Design review of a minibinder against a Cereibacter ferredoxin

The target is a 2Fe-2S ferredoxin from Cereibacter, one of a family of small electron carriers, and the sequence used may be a single domain of it. The site consists of an exposed strand edge near the N-terminus, a neighbouring helix and the loops beside them. Every structure and every change in binding described here is a computational prediction, with no measurement to confirm it.

Target sequence: MEKATLTFTDVAITVNVPPGSRIIEMSEKVGSGITYGCREGECGTCVTHIIEGSENLSDPSALELRVLSENMAGKDDRLACQCRVLSGAVKVRPG

Starting binder, 84 residues: SLPTITLDVDAGENSGESDEEWAERMGDDYATQMFEKNGRPPNESEEFRRIRDVAILQFAAKSQKEKARYMRQIFDLARKLFGQ

Modelled complex:
Amino acid sequence: MEKATLTFTDVAITVNVPPGSRIIEMSEKVGSGITYGCREGECGTCVTHIIEGSENLSDPSALELRVLSENMAGKDDRLACQCRVLSGAVKVRPG
Amino acid sequence: SLPTITLDVDAGENSGESDEEWAERMGDDYATQMFEKNGRPPNESEEFRRIRDVAILQFAAKSQKEKARYMRQIFDLARKLFGQ
């Protein structure tokens, strides 16, 4: 099975996604409450809590880690605009 | 209390699908699964059509504010219909 799954618990929707799908793009399609501003990973408004499956996500860049730190994000938080689902199952909610 | 609905948002098999056709497919699939998972047949009842139609509007909406408003309507309708 080549597709991954991504669940948005705030709207109770799971989507089947190709590997590499960006979380923010899927959130927009299903109307999840994950907010965003710049979409470039610089403003930190798309902070998203990873409930399950963080091992199935793309690795954060140095920029993402810096922005997360500057916005006081926790250890299981990512930027939805910079984060891609690579495999398996991932479950998220707005940060 | 609402069941988790699984949707195939990728239009790979339907590559010629317009945004309107996509929204209709998503909304119909959403309403169908909601009724099935709540133990009711997805028939042509007024209640089914109402939830389906609002879901279609949600998926068709261009702004996140409109999508959130429709999503709230869906939750309110489902709560009234399936009991909370």

In the starting model, binder Ile5 and Leu7 pair through backbone hydrogen bonds with the target strand at Ala12, Thr14 and Asn16. Binder Asp8 and Asp10, in the following loop, form salt bridges with target Lys3. The binder's helices lie against target Val11, Ile13 and the stretch from Glu28 to Gly31. Each mutant is made from the best design so far, called the template, and is compared with it. All substitutions are in the binder.

The I5L+V9I+Y30F+K67Y mutant's predicted affinity sinks far below the template's. No reliable bound structure emerges, so its contacts cannot be read. In the template, binder Val9 rests on target Val15 and Lys29, Tyr30 on target Ile13, and Lys67 hydrogen-bonds to the backbone of target Lys29. The first three substitutions look conservative, while K67Y swaps a flexible cation for a ring, but none can be singled out.

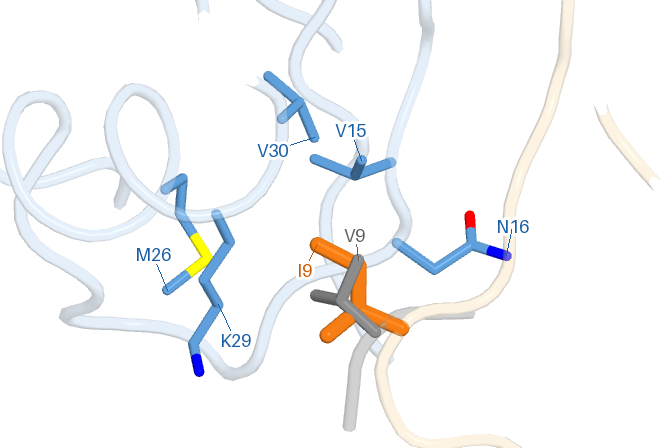
V9I is shown near target Val15, Lys29 and Val30, with the old side chain in gray, the new one in orange and target residues in blue. The close-ups each come from a single predicted structure, whose polar contacts are dashed; the description keeps to bonds found in a majority of the models.

Against the template, V9P+D10F+A11V is predicted to make a better binder. Binder position 10 gives up its salt bridge with target Lys3, and the new phenylalanine lies against target Val17, Pro18, Met26 and Lys29. Burying this largely nonpolar patch plausibly outweighs an exposed ion pair. Binder Pro9 keeps target Val15, loses Lys29 and may stiffen the loop, while binder Val11 only grazes target Lys3. The three are not separated, and all pass into the new template.

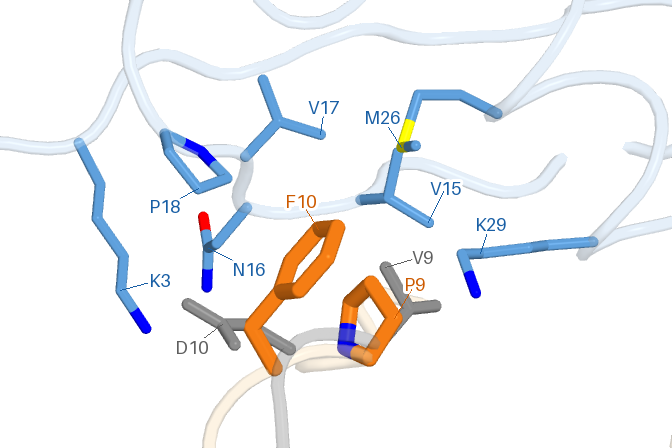
D10F and V9P are shown with target Lys3, Val15, Val17, Pro18, Met26 and Lys29.

With F10Y+F59L+K67L, predicted affinity falls sharply, and the complex can no longer be modelled with confidence. The mutant adds a hydroxyl to the ring at binder position 10, shrinks the Phe59 that covers target Val30, and removes the amine that Lys67 offers to the backbone of target Lys29. Any of these could matter.

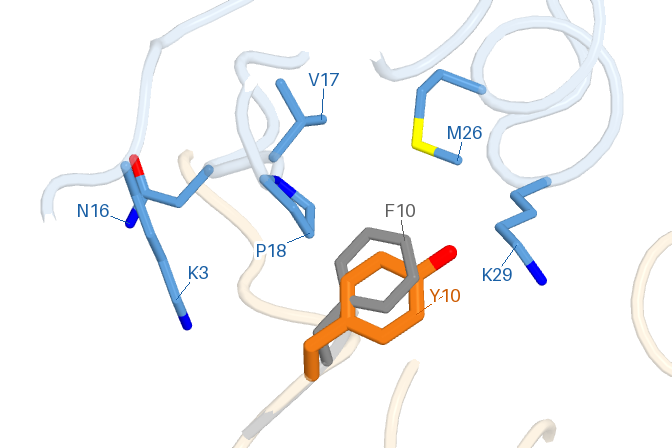
F10Y is shown with target Val17, Pro18, Met26 and Lys29.

The L7E+D8E+M71V+F75N mutant is expected to bind far more weakly than the template. It too has no dependable bound model. Binder Leu7 had covered target Ile13, and binder Met71 and Phe75 had covered target Val11. Putting charged, shorter or polar side chains there likely strips away much of the nonpolar contact.

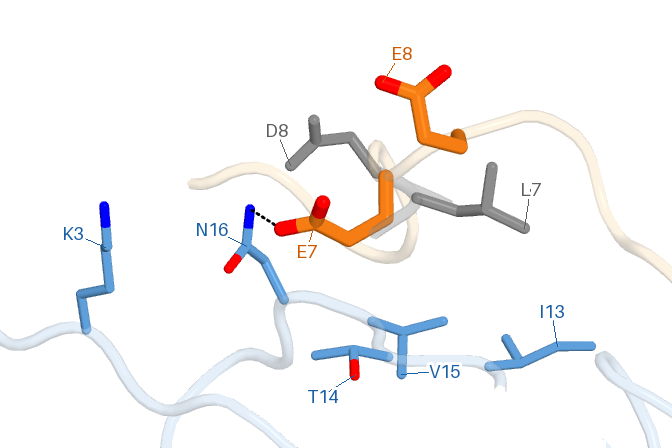
L7E and D8E are shown with target Lys3, Ile13, Thr14 and Asn16.

Relative to the template, I5V+D8E+V11A+A68Q is predicted to improve binding. Binder Val5 keeps the strand pairing, Glu8 keeps the hydrogen bond to target Asn16, and the restored Ala11 has no lasting contact. The clearest novelty is binder Gln68, which reaches the backbone of target Ser32 where alanine made no contact. Binder Gln64 also moves its hydrogen bond from target Glu28 to Ser32. Long amides suit exposed backbone and may explain the gain, though A68Q is not tested alone. This mutant becomes the template.

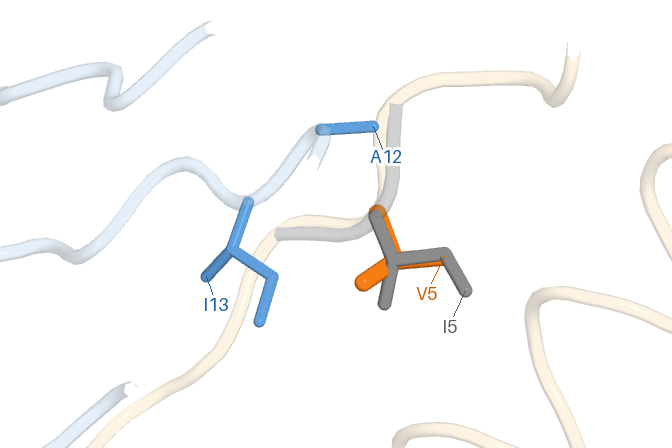
I5V is shown beside target Ala12 and Ile13.

Introducing E8D+P9I+M71F+F75E lowers predicted affinity. Binder Ile9 touches target Lys29 as well as Val15, and Phe71 still meets target Val11, but Glu75 leaves that valine. Binder Asp8 loses its hydrogen bond to target Asn16, as does the backbone of binder Leu7. The frayed strand pairing may reflect the loss of proline's restraint on the loop.

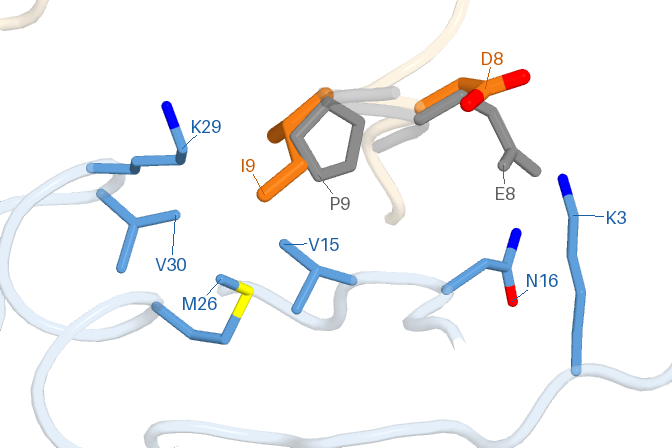
P9I and E8D are shown with target Lys3, Val15, Asn16 and Lys29.

The modelled affinity of L7F+E8N+F10H+W22Y drops well below the template's. Binder Phe7 preserves the strand contacts, but Asn8 only brushes target Asn16 and Tyr22 no longer reaches target Lys29. The smaller, more polar His10 retains only target Pro18. The loss seems to come from uncovering the nonpolar surface around target Val17 and Met26 and the stem of Lys29.

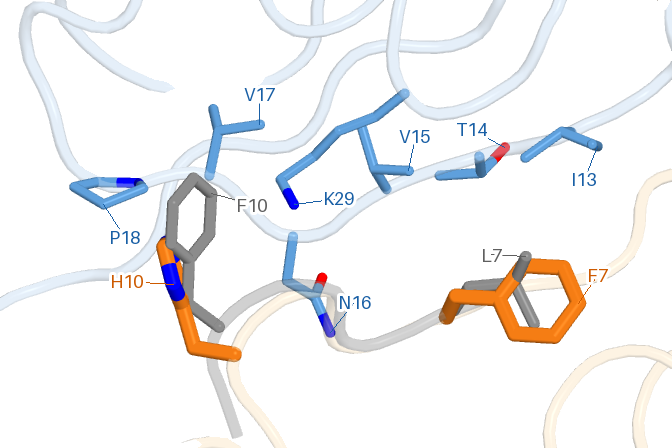
L7F and F10H are shown with target Ile13, Val17, Pro18 and Lys29.

Against the template, T4L+L7M+Q68N+F75Y is predicted to leave a much poorer binder. Binder Leu4 and Met7 keep their predecessors' contacts. Asn68, one carbon shorter than glutamine, loses the hydrogen bond to target Ser32, and Tyr75 comes away from target Val11. These losses may contribute, but they do not clearly account for so large a drop.

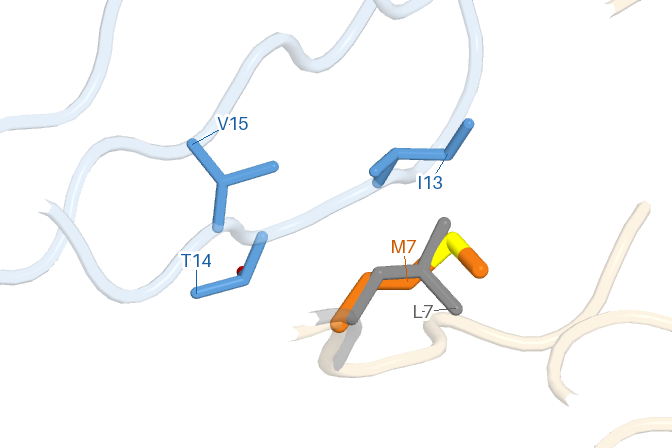
L7M is shown with target Ile13, Thr14 and Val15.

When the binder carries L2I+F59Y+M71A, its computed affinity falls steeply. Position 2 stays marginal, and binder Tyr59 touches target Lys29 in addition to Val30. Ala71 loses target Val11 and meets Gly31 instead. Binder Gln58 and Gln64 switch backbone partners, to target Lys29 and Ile34, which suggests that the helices settle differently once the methionine's bulk is gone or the hydroxyl is added.

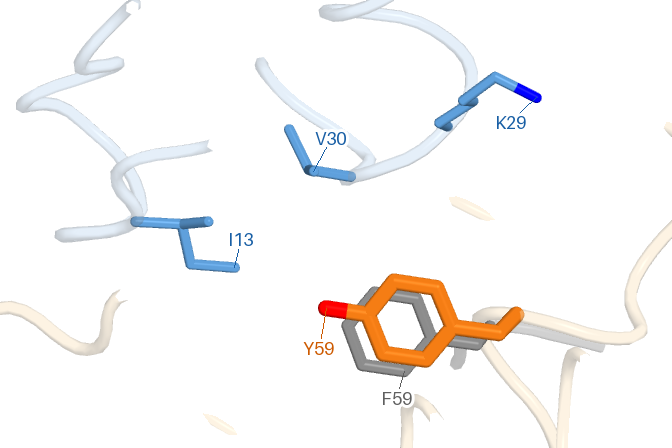
F59Y is shown with target Ile13, Lys29 and Val30.

The P3D+E8Y+P9D+F75H mutant's predicted affinity falls below the template's. Binder Asp3 remains peripheral and His75 still touches target Val11. Tyr8 leans on target Asn16 without the hydrogen bond, and Asp9 abandons target Val15. Binder Phe10 shifts from target Val17 and Pro18 toward Val15 and Val30, consistent with Pro9 helping to aim the ring.

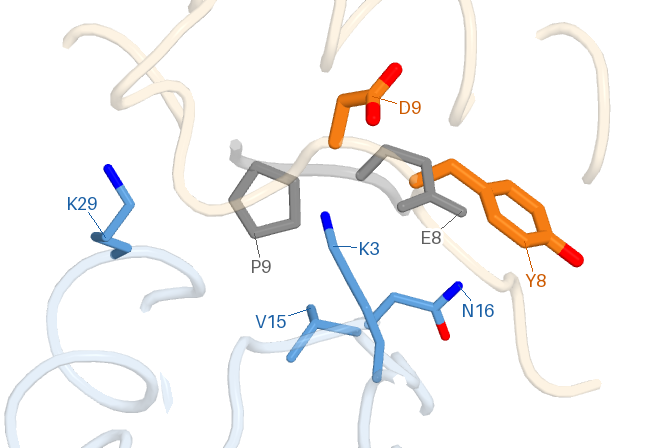
E8Y and P9D are shown with target Lys3, Val15 and Asn16.

Compared with the template, T6D+L7K+F10M+Q64S is predicted to bind far less well. The modelling settles on no trustworthy complex. Two charges enter the binder strand where it lay on target Ile13 and Thr14, position 10 loses its ring, and serine is probably too short to replace Gln64 against target Glu28 and Ser32.

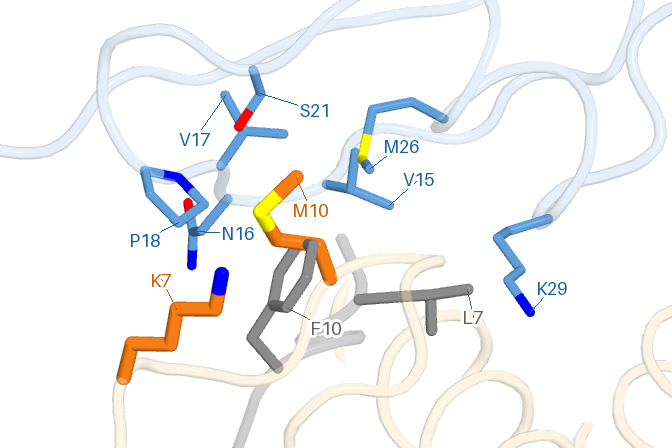
F10M and L7K are shown with target Val15, Val17, Pro18 and Met26.

With V5I+L7Y+F10W, the expected affinity falls a long way. The strand pairing survives, but binder Trp10 holds only target Val17 and Pro18, losing Met26 and Lys29. Binder Thr4 comes off target Ala12 and Ile13, and Phe59 off target Val30. The larger rings may prop the surfaces apart, so added hydrophobic bulk need not mean a closer fit.

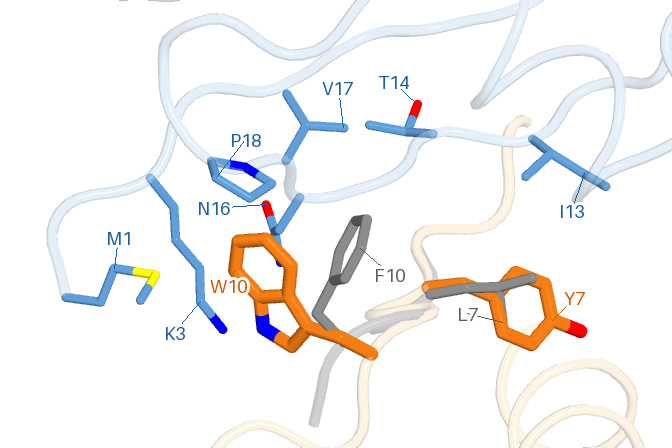
F10W and L7Y are shown with target Ile13, Asn16, Val17 and Pro18.

The V5I+E8D+F10D+Q68A mutant is predicted to have lower affinity than the template. It returns four positions to their starting residues. Binder Asp8 forms a salt bridge with target Lys3, but Asp10 only skims target Lys3 and Pro18, and neither Ala68 nor Gln64 bonds to target Ser32. The ion pair apparently cannot repay the lost ring and backbone hydrogen bonds.

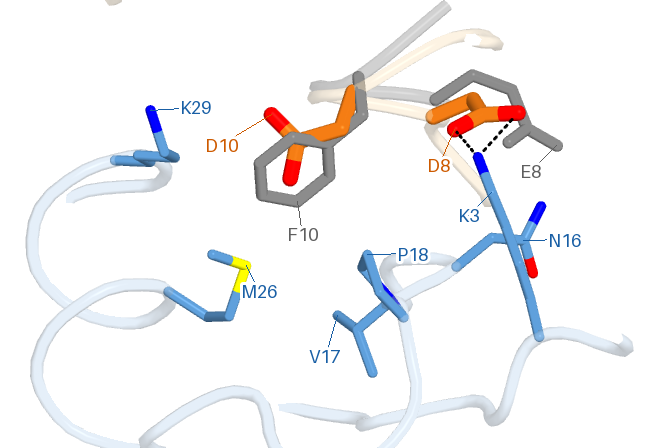
F10D and E8D are shown with target Lys3, Pro18 and Met26.

Against the template, F10Y+Q68Y+F75N is predicted to leave binding about unchanged. Binder Tyr10 keeps target Pro18, Met26 and Lys29, losing only Val17. Tyr68 and Asn75 make no persistent contact, so the bond from position 68 and the packing from position 75 appear dispensable here. F10Y and F75N were each part of an earlier steep loss, and suspicion now falls on their companions. The template is kept.

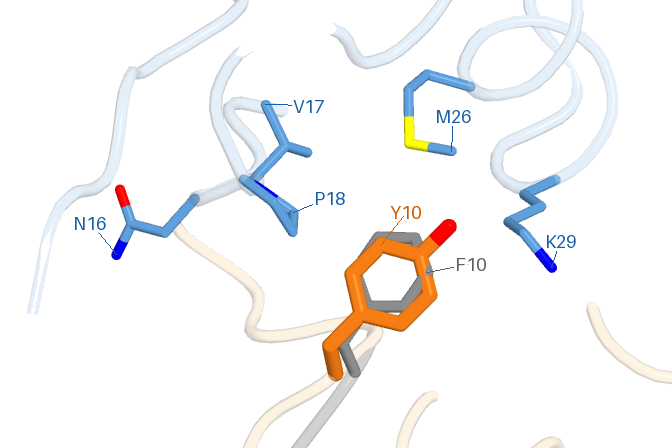
F10Y is shown with target Val17, Pro18, Met26 and Lys29.

Under E8D+Q58A+K65E+F75M, predicted affinity holds roughly steady. Binder Asp8 loses target Asn16, Ala58 loses the hydrogen bond to target Val30, and position 65 stays out of contact. Met75 takes over the packing on target Val11. Some packing along the target strand is lost, while binder Tyr30 and Gln64 gain backbone bonds to target Val11 and Glu28, which may compensate. Nothing is carried forward.

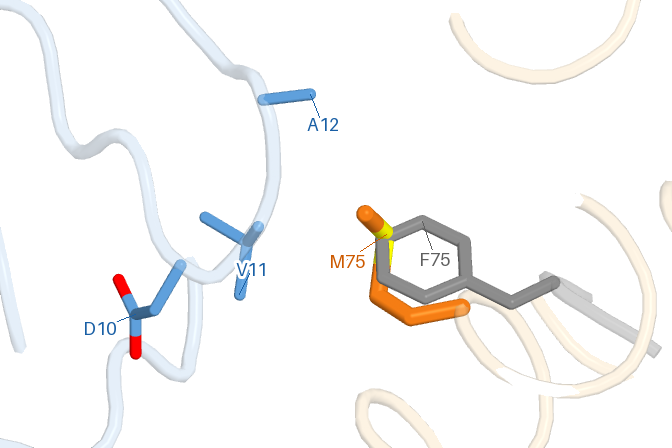
F75M is shown with target Asp10, Val11 and Ala12.

The computed affinity of L7N+F10I+K67I lies far below the template's. No credible binding arrangement is found. Binder Asn7 would put a polar group against target Ile13, Ile10 lacks the ring's reach and flat face, and Ile67 replaces the long lysine that lay on target Gly31. Their shares of the loss are unknown.

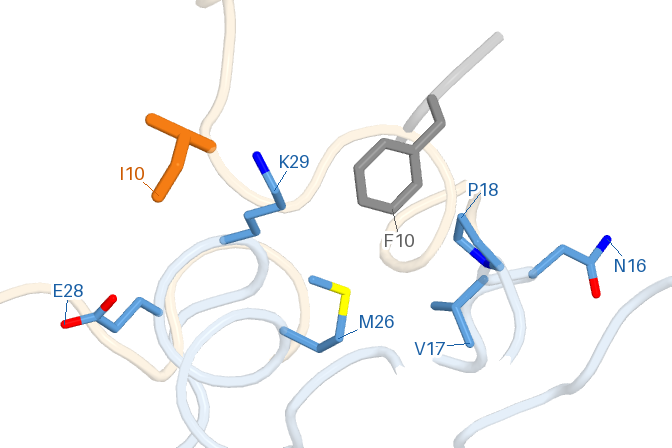
F10I, with the mutant laid onto the earlier design's pose, is shown near target Val17, Pro18, Met26 and Lys29.

Relative to the template, E8M+F10Q+F59M+F75Y is predicted to give a far weaker binder. Binder Met8 cannot keep the hydrogen bond to target Asn16, and Gln10 touches only target Pro18. Met59 leaves target Val30 and Tyr75 leaves target Val11. Nonpolar contact thus thins across the site, the likeliest cause of the drop.

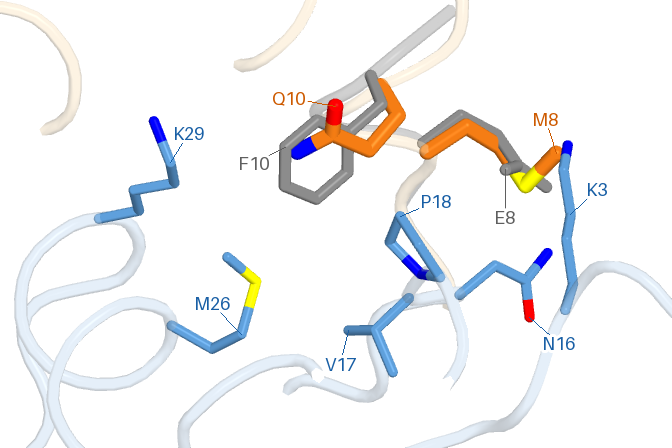
F10Q and E8M are shown with target Asn16, Val17, Pro18 and Met26.

With E8D+N14E+I51L+F75M, predicted affinity rises. Binder Asp8 trades the hydrogen bond to target Asn16 for a salt bridge with Lys3, while still resting on Asn16. Met75 keeps target Val11, and binder Met71 spreads onto target Ile13 and Gly31, although Phe10 lets go of target Lys29 and Gln64 of Ser32. Binder Glu14 and Leu51 make no stable contact with the target. Since E8D and F75M appeared together in a level mutant, these two helix substitutions may help indirectly, but the contacts do not settle it. All four enter the template.

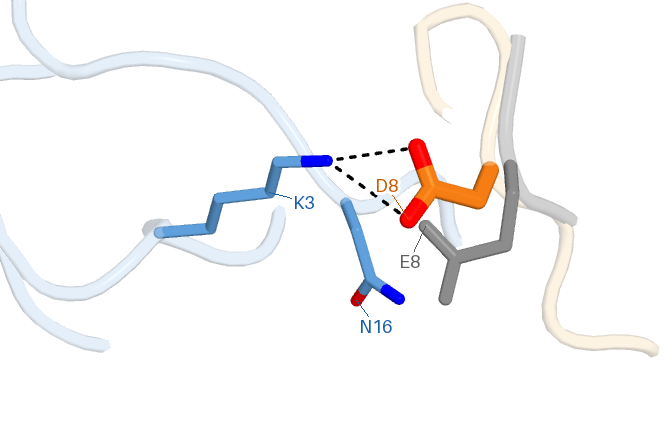
E8D is shown with target Lys3 and Asn16.

The V5I+W22F+K67R+M71F mutant's predicted affinity sinks far below the new template's. Binder Ile5 keeps the strand pairing, Phe22 still meets target Lys29, and Arg67 lies on target Gly31. Phe71 retains target Val11 but loses Ile13 and Gly31, and binder Gln64, Gln68 and Met75 all lose packing. A rigid ring at 71, or the bulkier arginine, may lift this helix from the target.

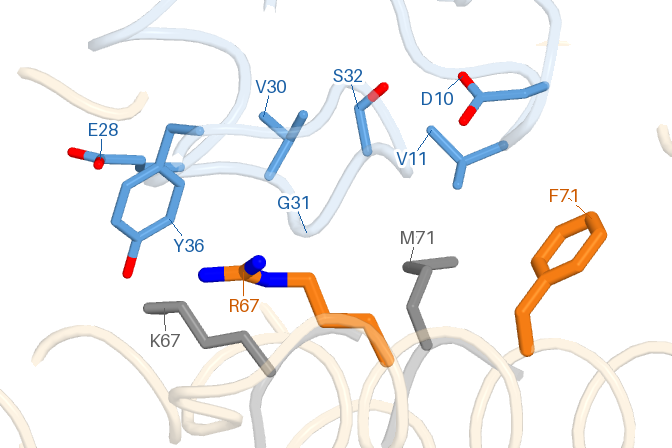
M71F and K67R are shown with target Val11, Glu28, Val30 and Gly31.

The best design overall is the template reached with E8D+N14E+I51L+F75M. It differs from the start by I5V+V9P+D10F+N14E+I51L+A68Q+F75M, has a confidently modelled interface, and is predicted to bind far better.

Final sequence: SLPTVTLDPFAGEESGESDEEWAERMGDDYATQMFEKNGRPPNESEEFRRLRDVAILQFAAKSQKEKQRYMRQIMDLARKLFGQ

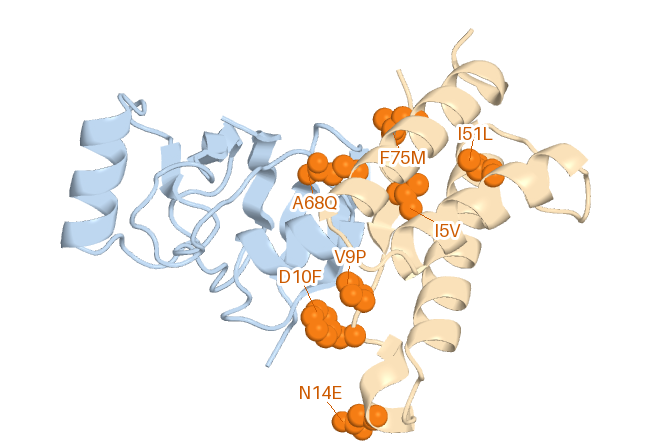
The whole final complex is shown with the target in pale blue, the binder in pale orange and the side chains that differ from the start as orange spheres.

Because substitutions always came in groups, the preferences for this target are inferences. The predictions favor a binder strand paired with target Ala12 to Asn16, with Val5 and with Leu7 covering target Ile13. Every mutant replacing Leu7 is predicted to bind much worse, even when the pairing survives. In the binder loop they favor an acid at 8 near target Lys3 and Asn16, proline at 9 on target Val15, and phenylalanine at 10 on target Val17, Pro18 and Met26. Tyrosine appears tolerable at 10, whereas tryptophan, nonaromatic residues and histidine occur only in mutants predicted to bind less well than their templates.

In the binder helices, the predictions favor Trp22 on target Lys29, Phe59 on target Val30, and a flexible Met71 spanning target Val11, Ile13 and Gly31. Lys67 is also worth keeping, since every replacement accompanies a large predicted loss, although its final contacts are too light to explain why. Glutamines at 58, 64 and 68 suit the end of the target helix and the loop after it, but their individual hydrogen bonds seem negotiable. Methionine fits at 75, a more forgiving position. The changes to avoid are charged or polar groups at 7, loss of Pro9 or the six-membered ring at 10, and either bulkier or smaller residues at 71.